# Nanobody variants against ribosomal protein bL9

A loop tyrosine, lying against two binder tryptophans in the starting model, marked the site studied on large ribosomal subunit protein bL9 from Chlamydiaceae. All structures and effects on binding were computed rather than measured.

Target sequence: MKPQLLLLEDVDGLGRSGDLVVAKPGYVRNYLLPKGKAVVASAGTLRLQAKLQEQRLLQAAADKEESLRLAETLRSLVLDFQVRVDSENNMYGSVTVNDIISVADQKGVVLTRKNFPRAHSGVKTLGKHVIGLKLKEGVTADLHLEVRADHEIAEQKELQSMEEQED

Starting nanobody: QVQLQESGGGLVQPGGSLRLSCAASGFLRAKMEISWVRQAPGEGREWVSSISIWGTNEWYADSVKGRFTIARDNVKNTLYLLMDSLKSDDTAVYYCAKLSMLRDPVKPEYWGQGTQVTVSS

The predicted pose of the binder on its target:
């Protein structure tokens, strides 16, 4: 029977801090134990396991509260984008996820690529858009965008051109 | 740093064809929307064509629709502009560029050095 290991920190694909896990002997011997990511579970490690699980619960509660506050902030937020358009009033590119993250940051809202749907490549049309975000601890929130053409600049150039022709 | 280098320009007769290439290096492994922009002597820069990250969307200025084709090869990190039915009006320096759609870009824009296309009879 393979001995159980107590994880001392989160390990992708295996478990979270405070979990009892079983792993391949080579992975245990060459990575988990030498790097201090786990210890062999025994009766003597129960106090450590309880401490790690309590710390994990406290961190998860704090993360959930933070996510709920962020979701509330996002509910009242609309990110506004003025974009370049062609002569037919169409976008000829996209407002990328990186653009959205940067504009949100300017408004004091910190987002990362992991908050966005994995396949989302950006917004390619004018108008109102909603992007479902994934926050920590299973919290979701909608990000509201409004994408508008830069008509003021285009209209000003058009009026200038008409005035030059009439001269 | 992003580096963009155009090539393939030259002298061609009206009705002729050219293929421009844009070699990208640096962080373009992140795959970005890339555009062709041209500038005729004494004129401002004019957007010509753009292509989306995966090449699923292509955009063309009205002045080149039906004559120019944009393409990209993400394996070679190369952008192409195939120009057919060239006119004297197409004479310009052609640049490949990473442009923002935003009026007020948050991130820097990047430009190549340009390649000259001359269409004369």
């Amino acid at each position: 029977m393979k001995p159980q290991l107590l994880l001392l920190e989160d390990v992708d694909g295996l478990g979270r801090s405070g979990d009892l896990v079983v792993a391949k002997p080579g992975y245990v011997r060459n990575y988990l134990l030498p790097k201090g990511k786990a210890v062999v579970a025994s009766a003597g490690t129960l106090r450590l396991q309880a401490k790690l699980q309590e710390q994990r619960l406290l961190q998860a509660a704090a993360d959930k509260e933070e996510s709920l506050r962020l979701a509330e902030t996002l509910r009242s937020l609309v990110l506004d984008f003025q974009v370049r358009v062609d002569s037919e009033n169409n976008m000829y590119g996209s407002v990328t996820v990186n653009d959205i993250i940067s504009v949100a940051d300017q408004k004091g809202v910190v987002l990362t690529r992991k908050n966005f749907p994995r396949a989302h490549s950006g917004v390619k049309t004018l108008g109102k858009h909603v992007i479902g975000l994934k926050l920590k601890e299973g919290v979701t929130a909608d990000l509201h965008l409004e994408v508008r053409a830069d008509h003021e600049i285009a209209e000003q150039k058009e009026l200038q051109s008409m005035e030059e022709q009439e001269d | 740093q992003v580096q963009l280098q155009e090539s393939g320009g030259g002298l061609v007769q009206p009705g002729g064809s050219l293929r421009l290439s844009c070699a990208a290096s640096g962080f373009l492994r992140a795959k970005m929307e890339i555009s062709w922009v041209r500038q005729a002597p004494g004129e401002g820069r004019e957007w010509v064509s753009s292509i989306s990250i995966w090449g699923t969307n292509e955009w063309y200025a009205d002045s080149v629709k039906g004559r120019f084709t944009i393409a990209r090869d993400n394996v070679k990190n190369t952008l192409y502009l195939l120009m057919d039915s060239l006119k004297s009006d197409d004479t310009a320096v052609y640049y490949c560029a990473k442009l923002s759609m935003l009026r007020d870009p948050v991130k820097p824009e990047y430009w190549g050095q340009g390649t000259q296309v001359t269409v004369s009879s």

Residues were numbered sequentially along each chain, without an antibody numbering scheme. Every substitution was made in the binder, and each mutant was compared with its parent, the best design up to that point.

(1) R103H replaced a CDR3 arginine that formed a salt bridge with target D150, touched I153, and hydrogen-bonded to Q82, including backbone to backbone. The substitution was predicted to diminish binding sharply. No reliable pose emerged, probably because the shorter, mostly neutral histidine could not maintain the salt bridge.

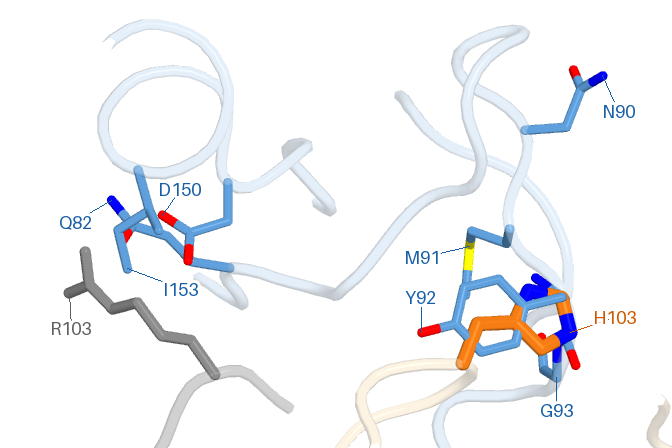
R103H overlaid on the parent's pose, with the old side chain gray, the new one orange, and target residues including Q82, D150 and I153 blue. Each close-up shows one of several predicted models, with close polar atoms joined by dashes; the text follows the consensus of the predictions, so the two can differ.

(2) S50N changed a CDR2 serine that only grazed target Y92, the loop tyrosine. This mutant was expected to be a stronger binder and became the parent. N50 hydrogen-bonded to the Y92 backbone, suggesting that the amide spanned a gap too wide for serine. Binder V106 also gained contact with target Q106.

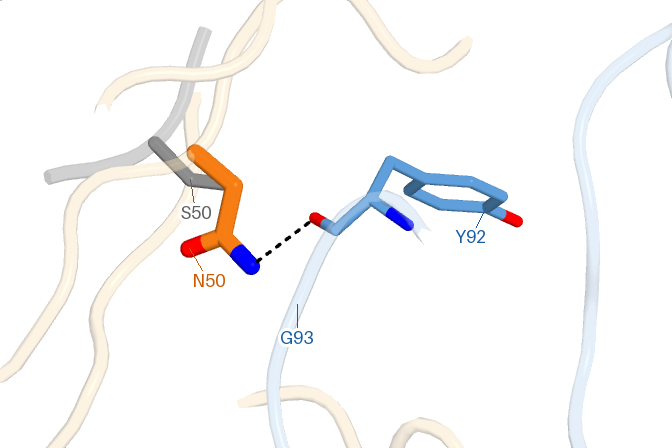
S50N beside target Y92 and G93.

(3) W54G+M101R+V106R altered contacts with target S121 (from W54), with R84 and the M91–S94 loop (from M101), and with helical S102 and Q106 (from V106). A far weaker binder was expected. The complex could not be modelled confidently. Placing arginines at two hydrophobic packing positions was a plausible cause, although no substitution was isolated.

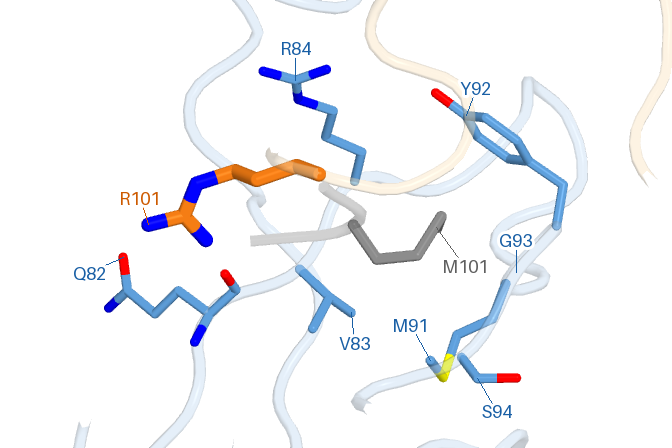
M101R on the parent's pose, with target R84 and M91–S94.

(4) E33S shortened a CDR1 glutamate that lay against target S94 and hydrogen-bonded to its backbone and side chain. Predicted binding fell steeply. No dependable pose remained, presumably because serine lacked the carboxylate's reach and its paired acceptor oxygens.

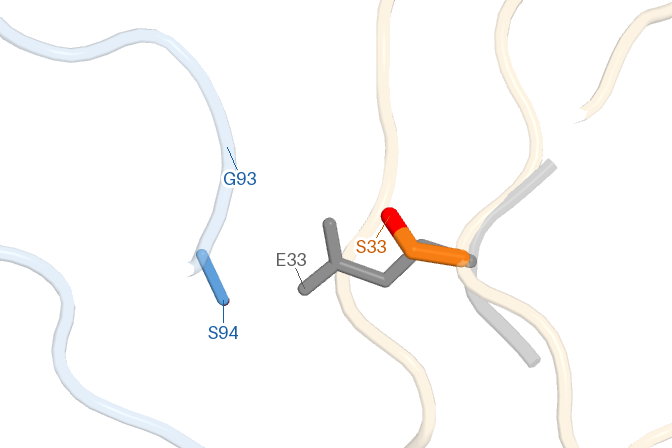
E33S on the parent's pose, near target G93 and S94.

(5) W59L+R103E+V106A removed a CDR2 tryptophan that hydrogen-bonded to the target M91 backbone and rested against Y92, G93 and K124. It also changed the residues facing target Q82 and D150, and S102 and Q106. The combination was predicted to diminish binding greatly, and its placement was uncertain. Repulsion between binder E103 and target D150 may have compounded lost packing.

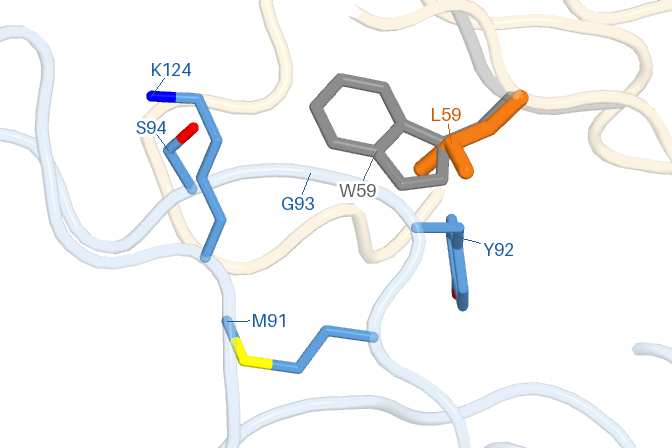
W59L on the parent's pose, with target M91, Y92, G93 and K124.

(6) L102I exchanged the CDR3 leucine nestled against target F81, V95 and D99 for its isomer. The mutant was expected to be a much weaker binder. It yielded no convincing pose, suggesting that this largely hydrophobic patch could not accommodate branching closer to the backbone.

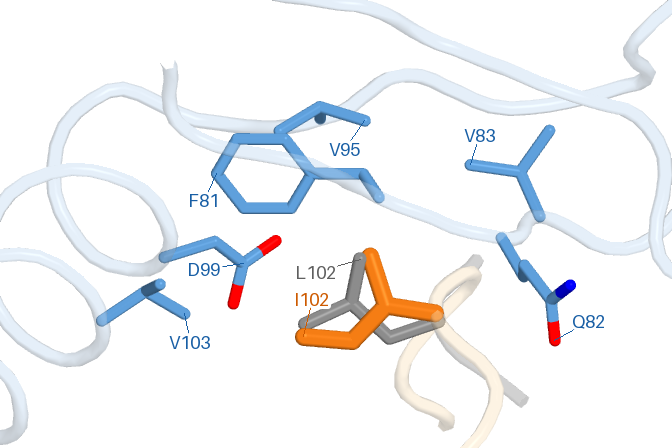
L102I among target F81, V95 and D99.

(7) S52G+S100Y+R103Y affected a marginal contact with target K124, a backbone hydrogen bond to R84, and the contacts with Q82 and D150, respectively. Computed binding was far weaker, with no well-defined pose. Two bulky rings may have crowded CDR3, which also lost a positive charge, but these effects were not separated.

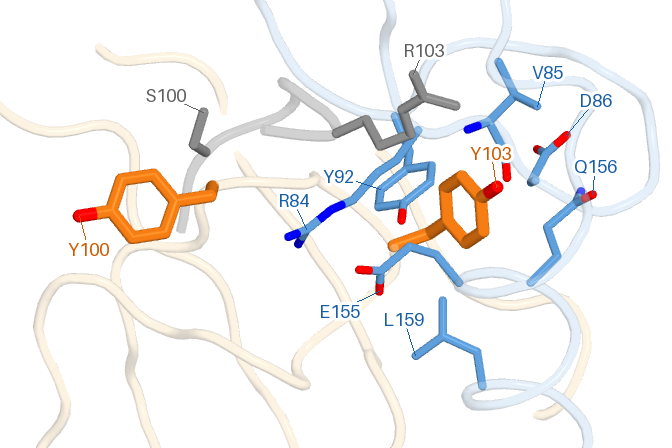
S100Y and R103Y on the parent's pose, near target R84, D86 and Y92.

(8) W54G+M101R+R103G replaced the tryptophan on target S121, the methionine against R84 and M91–S94, and the arginine beside Q82 and D150. A large loss of binding was predicted. No reliable complex resulted, perhaps because several contacts were disrupted while the glycines loosened two binder loops.

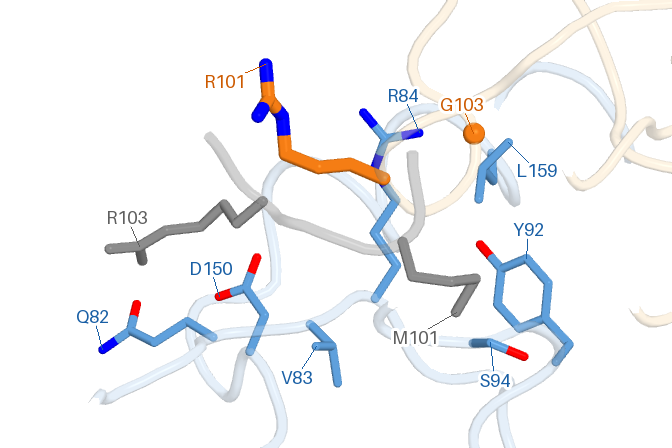
M101R and R103G on the parent's pose, with target Q82, R84, Y92 and D150.

(9) S52I enlarged the CDR2 serine that brushed target K124. This substitution was predicted to diminish binding. Isoleucine still scarcely touched K124, but its bulk apparently shifted its neighbours. Binder W59 traded its hydrogen bond to target M91 for one to D86 and lost contact with G93. Packing against target R84 passed from binder M101 to W47, and binder E33 gained contact with target G93.

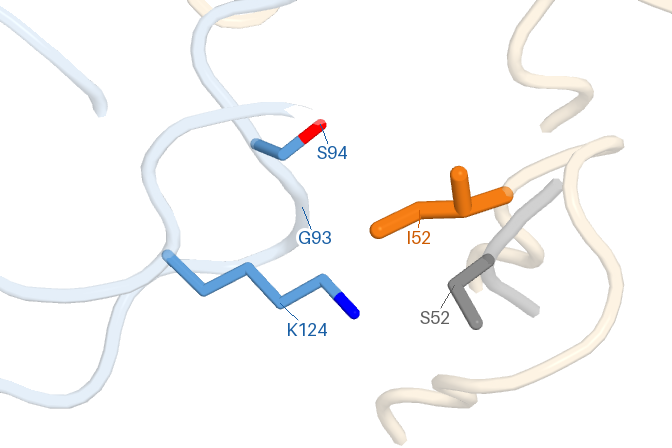
S52I near target G93, S94 and K124.

(10) W59Y+L102R+R103K changed the residues facing the target's Y92 loop, its F81 and V95 patch, and Q82 and D150, respectively. The result was expected to be a far weaker binder and could not be placed with confidence. Burying a charge at binder position 102 was a likely liability, though it was not tested alone.

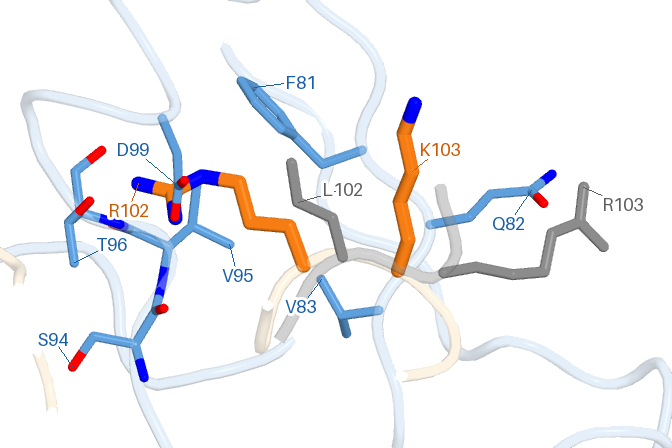
L102R and R103K on the parent's pose, with target F81, Q82, V95 and D99.

(11) G55A+R103K+K107N altered a CDR2 glycine without steady contacts, the arginine at target Q82 and D150, and a CDR3 lysine that skimmed S102. Together they were predicted to boost binding, and all three were carried forward. K103 kept the backbone bond to Q82 and formed a salt bridge with D150. N107 hydrogen-bonded to target D99, S102 and the N98 backbone. Binder I53 met target S121, and binder V106 shifted from target Q106 to V103. The new polar bonds plausibly contributed, but their separate shares were unresolved.

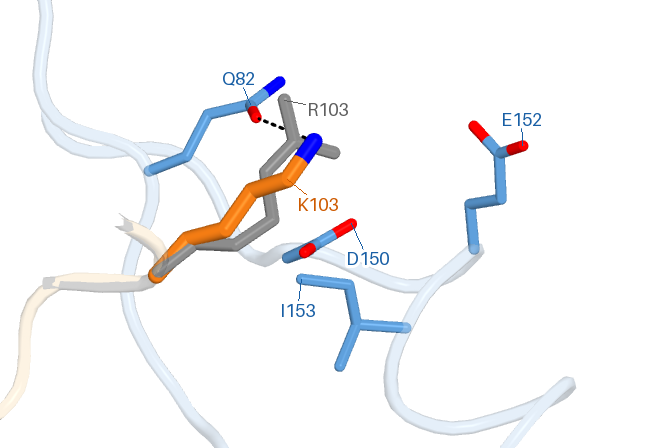
R103K with target Q82, D150, E152 and I153.

(12) I53V+N57D+N107Y replaced the residues lying against target S121 and K124, and the asparagine bonded to N98, D99 and S102. A weaker binder was expected. Although D57 gained a salt bridge with K124, V53 lost steady contact, and binder V106 left target V103. Y107 leaned on N98 and S102 but hydrogen-bonded only to S102. These losses apparently outweighed the new charge pair.

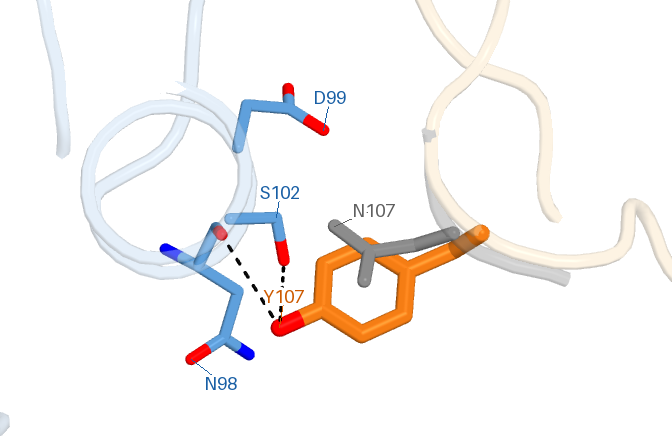
N107Y beside target N98, D99 and S102.

(13) I53E put an acid in place of the CDR2 isoleucine touching target S121. It was predicted to boost binding, and the mutant became the parent. E53 made only glancing contact with target R113 and S121, while binder E33 gained packing against target G93. The contacts did not clearly explain the gain, though longer-range attraction to R113 was possible.

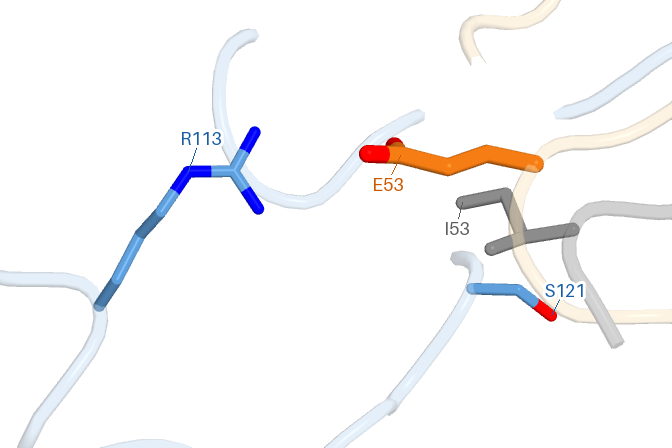
I53E near target R113 and S121.

(14) L102G removed the side chain seated against target F81, V95 and D99. Modelled binding dropped severely, and no trustworthy pose was found. Taken with L102I, this suggested that the patch required both leucine's hydrophobic bulk and its shape.

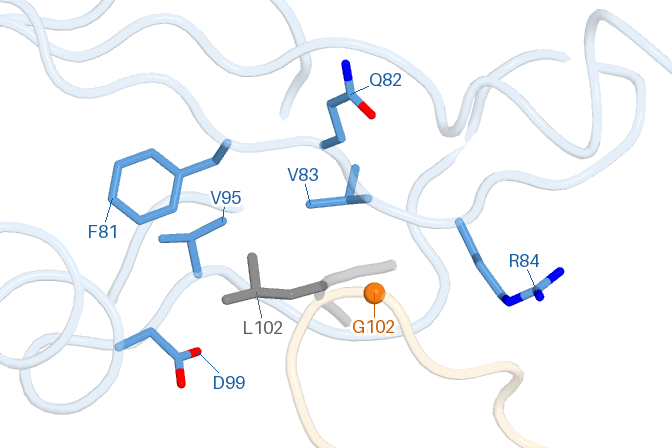
L102G with target F81, V95 and D99.

(15) N50Q added a methylene to the side chain hydrogen-bonded to the target Y92 backbone. The mutant was expected to be a weaker binder. Q50 lost that bond and merely grazed Y92 and G93, and binder W54 lost contact with target A119. With serine seemingly too short and glutamine too long, asparagine appeared to match the distance.

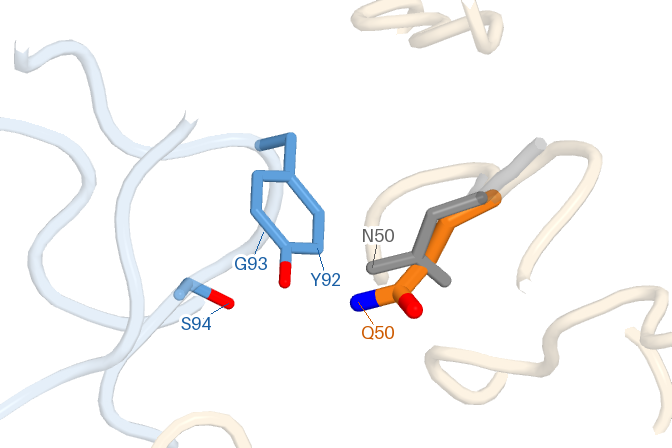
N50Q beside target Y92, G93 and S94.

(16) M101G stripped the side chain from a CDR3 methionine that fitted against target R84 and M91–S94 and paired with the R84 backbone. This was predicted to diminish binding drastically, leaving no reliable pose. Glycine could in principle keep the backbone bond, so lost packing or added flexibility was the likelier cause.

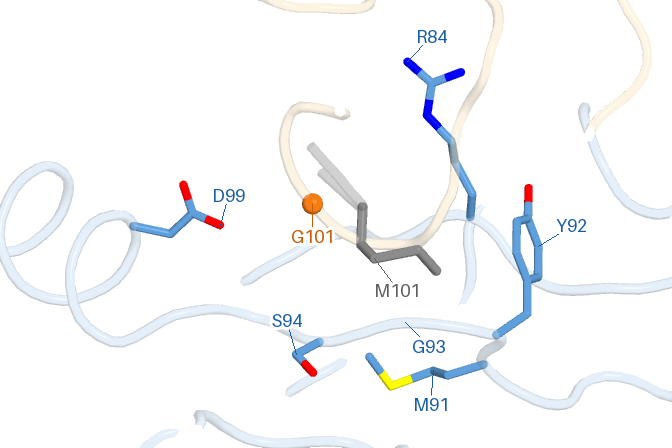
M101G on the parent's pose, with target R84 and M91–S94.

(17) K103G removed a lysine that paired with the target Q82 backbone and, in this parent, formed salt bridges with both D150 and E152. A much weaker binder was expected. As with histidine, no confident placement emerged, consistent with a need for a long, positively charged side chain.

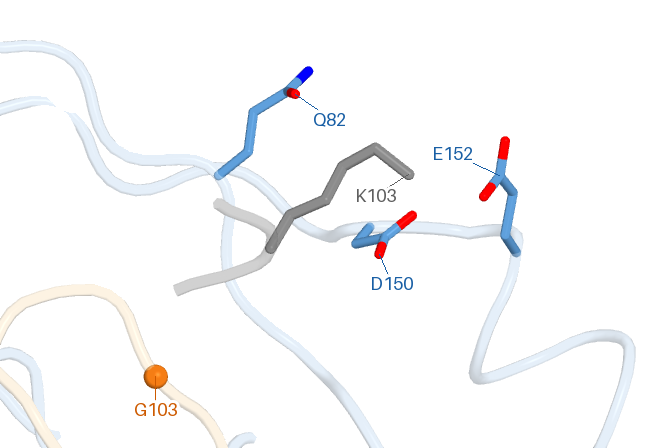
K103G on the parent's pose, near target Q82, D150 and E152.

The best design overall was mutant 13, which carried S50N+I53E+G55A+R103K+K107N. It had a confidently modelled interface and was expected to be a far stronger binder than the starting nanobody.

Final sequence: QVQLQESGGGLVQPGGSLRLSCAASGFLRAKMEISWVRQAPGEGREWVSNISEWATNEWYADSVKGRFTIARDNVKNTLYLLMDSLKSDDTAVYYCAKLSMLKDPVNPEYWGQGTQVTVSS

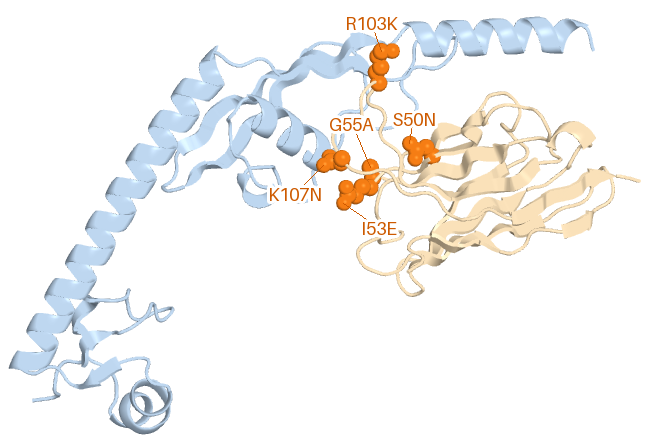
The final complex, with the target pale blue, the binder pale orange, and side chains that differ from the start as orange spheres.

The predictions favored a binder anchored by CDR3: methionine at 101 against target R84 and the Y92 loop, leucine at 102 on F81 and V95, and lysine or arginine at 103 facing acidic D150. They also favored polar side chains of matched length, namely glutamate at 33 for target S94 and asparagine at 50 for the Y92 backbone, along with glutamate at peripheral position 53. Binder W59 on the target loop and V106 and N107 on the helix completed the main contacts, although these were changed only in combinations. The changes to avoid, according to the models, were shortening binder residue 33, removing the side chains at 101–103, losing the positive charge at 103, placing isoleucine at 52 or 102, and lengthening the amide at 50.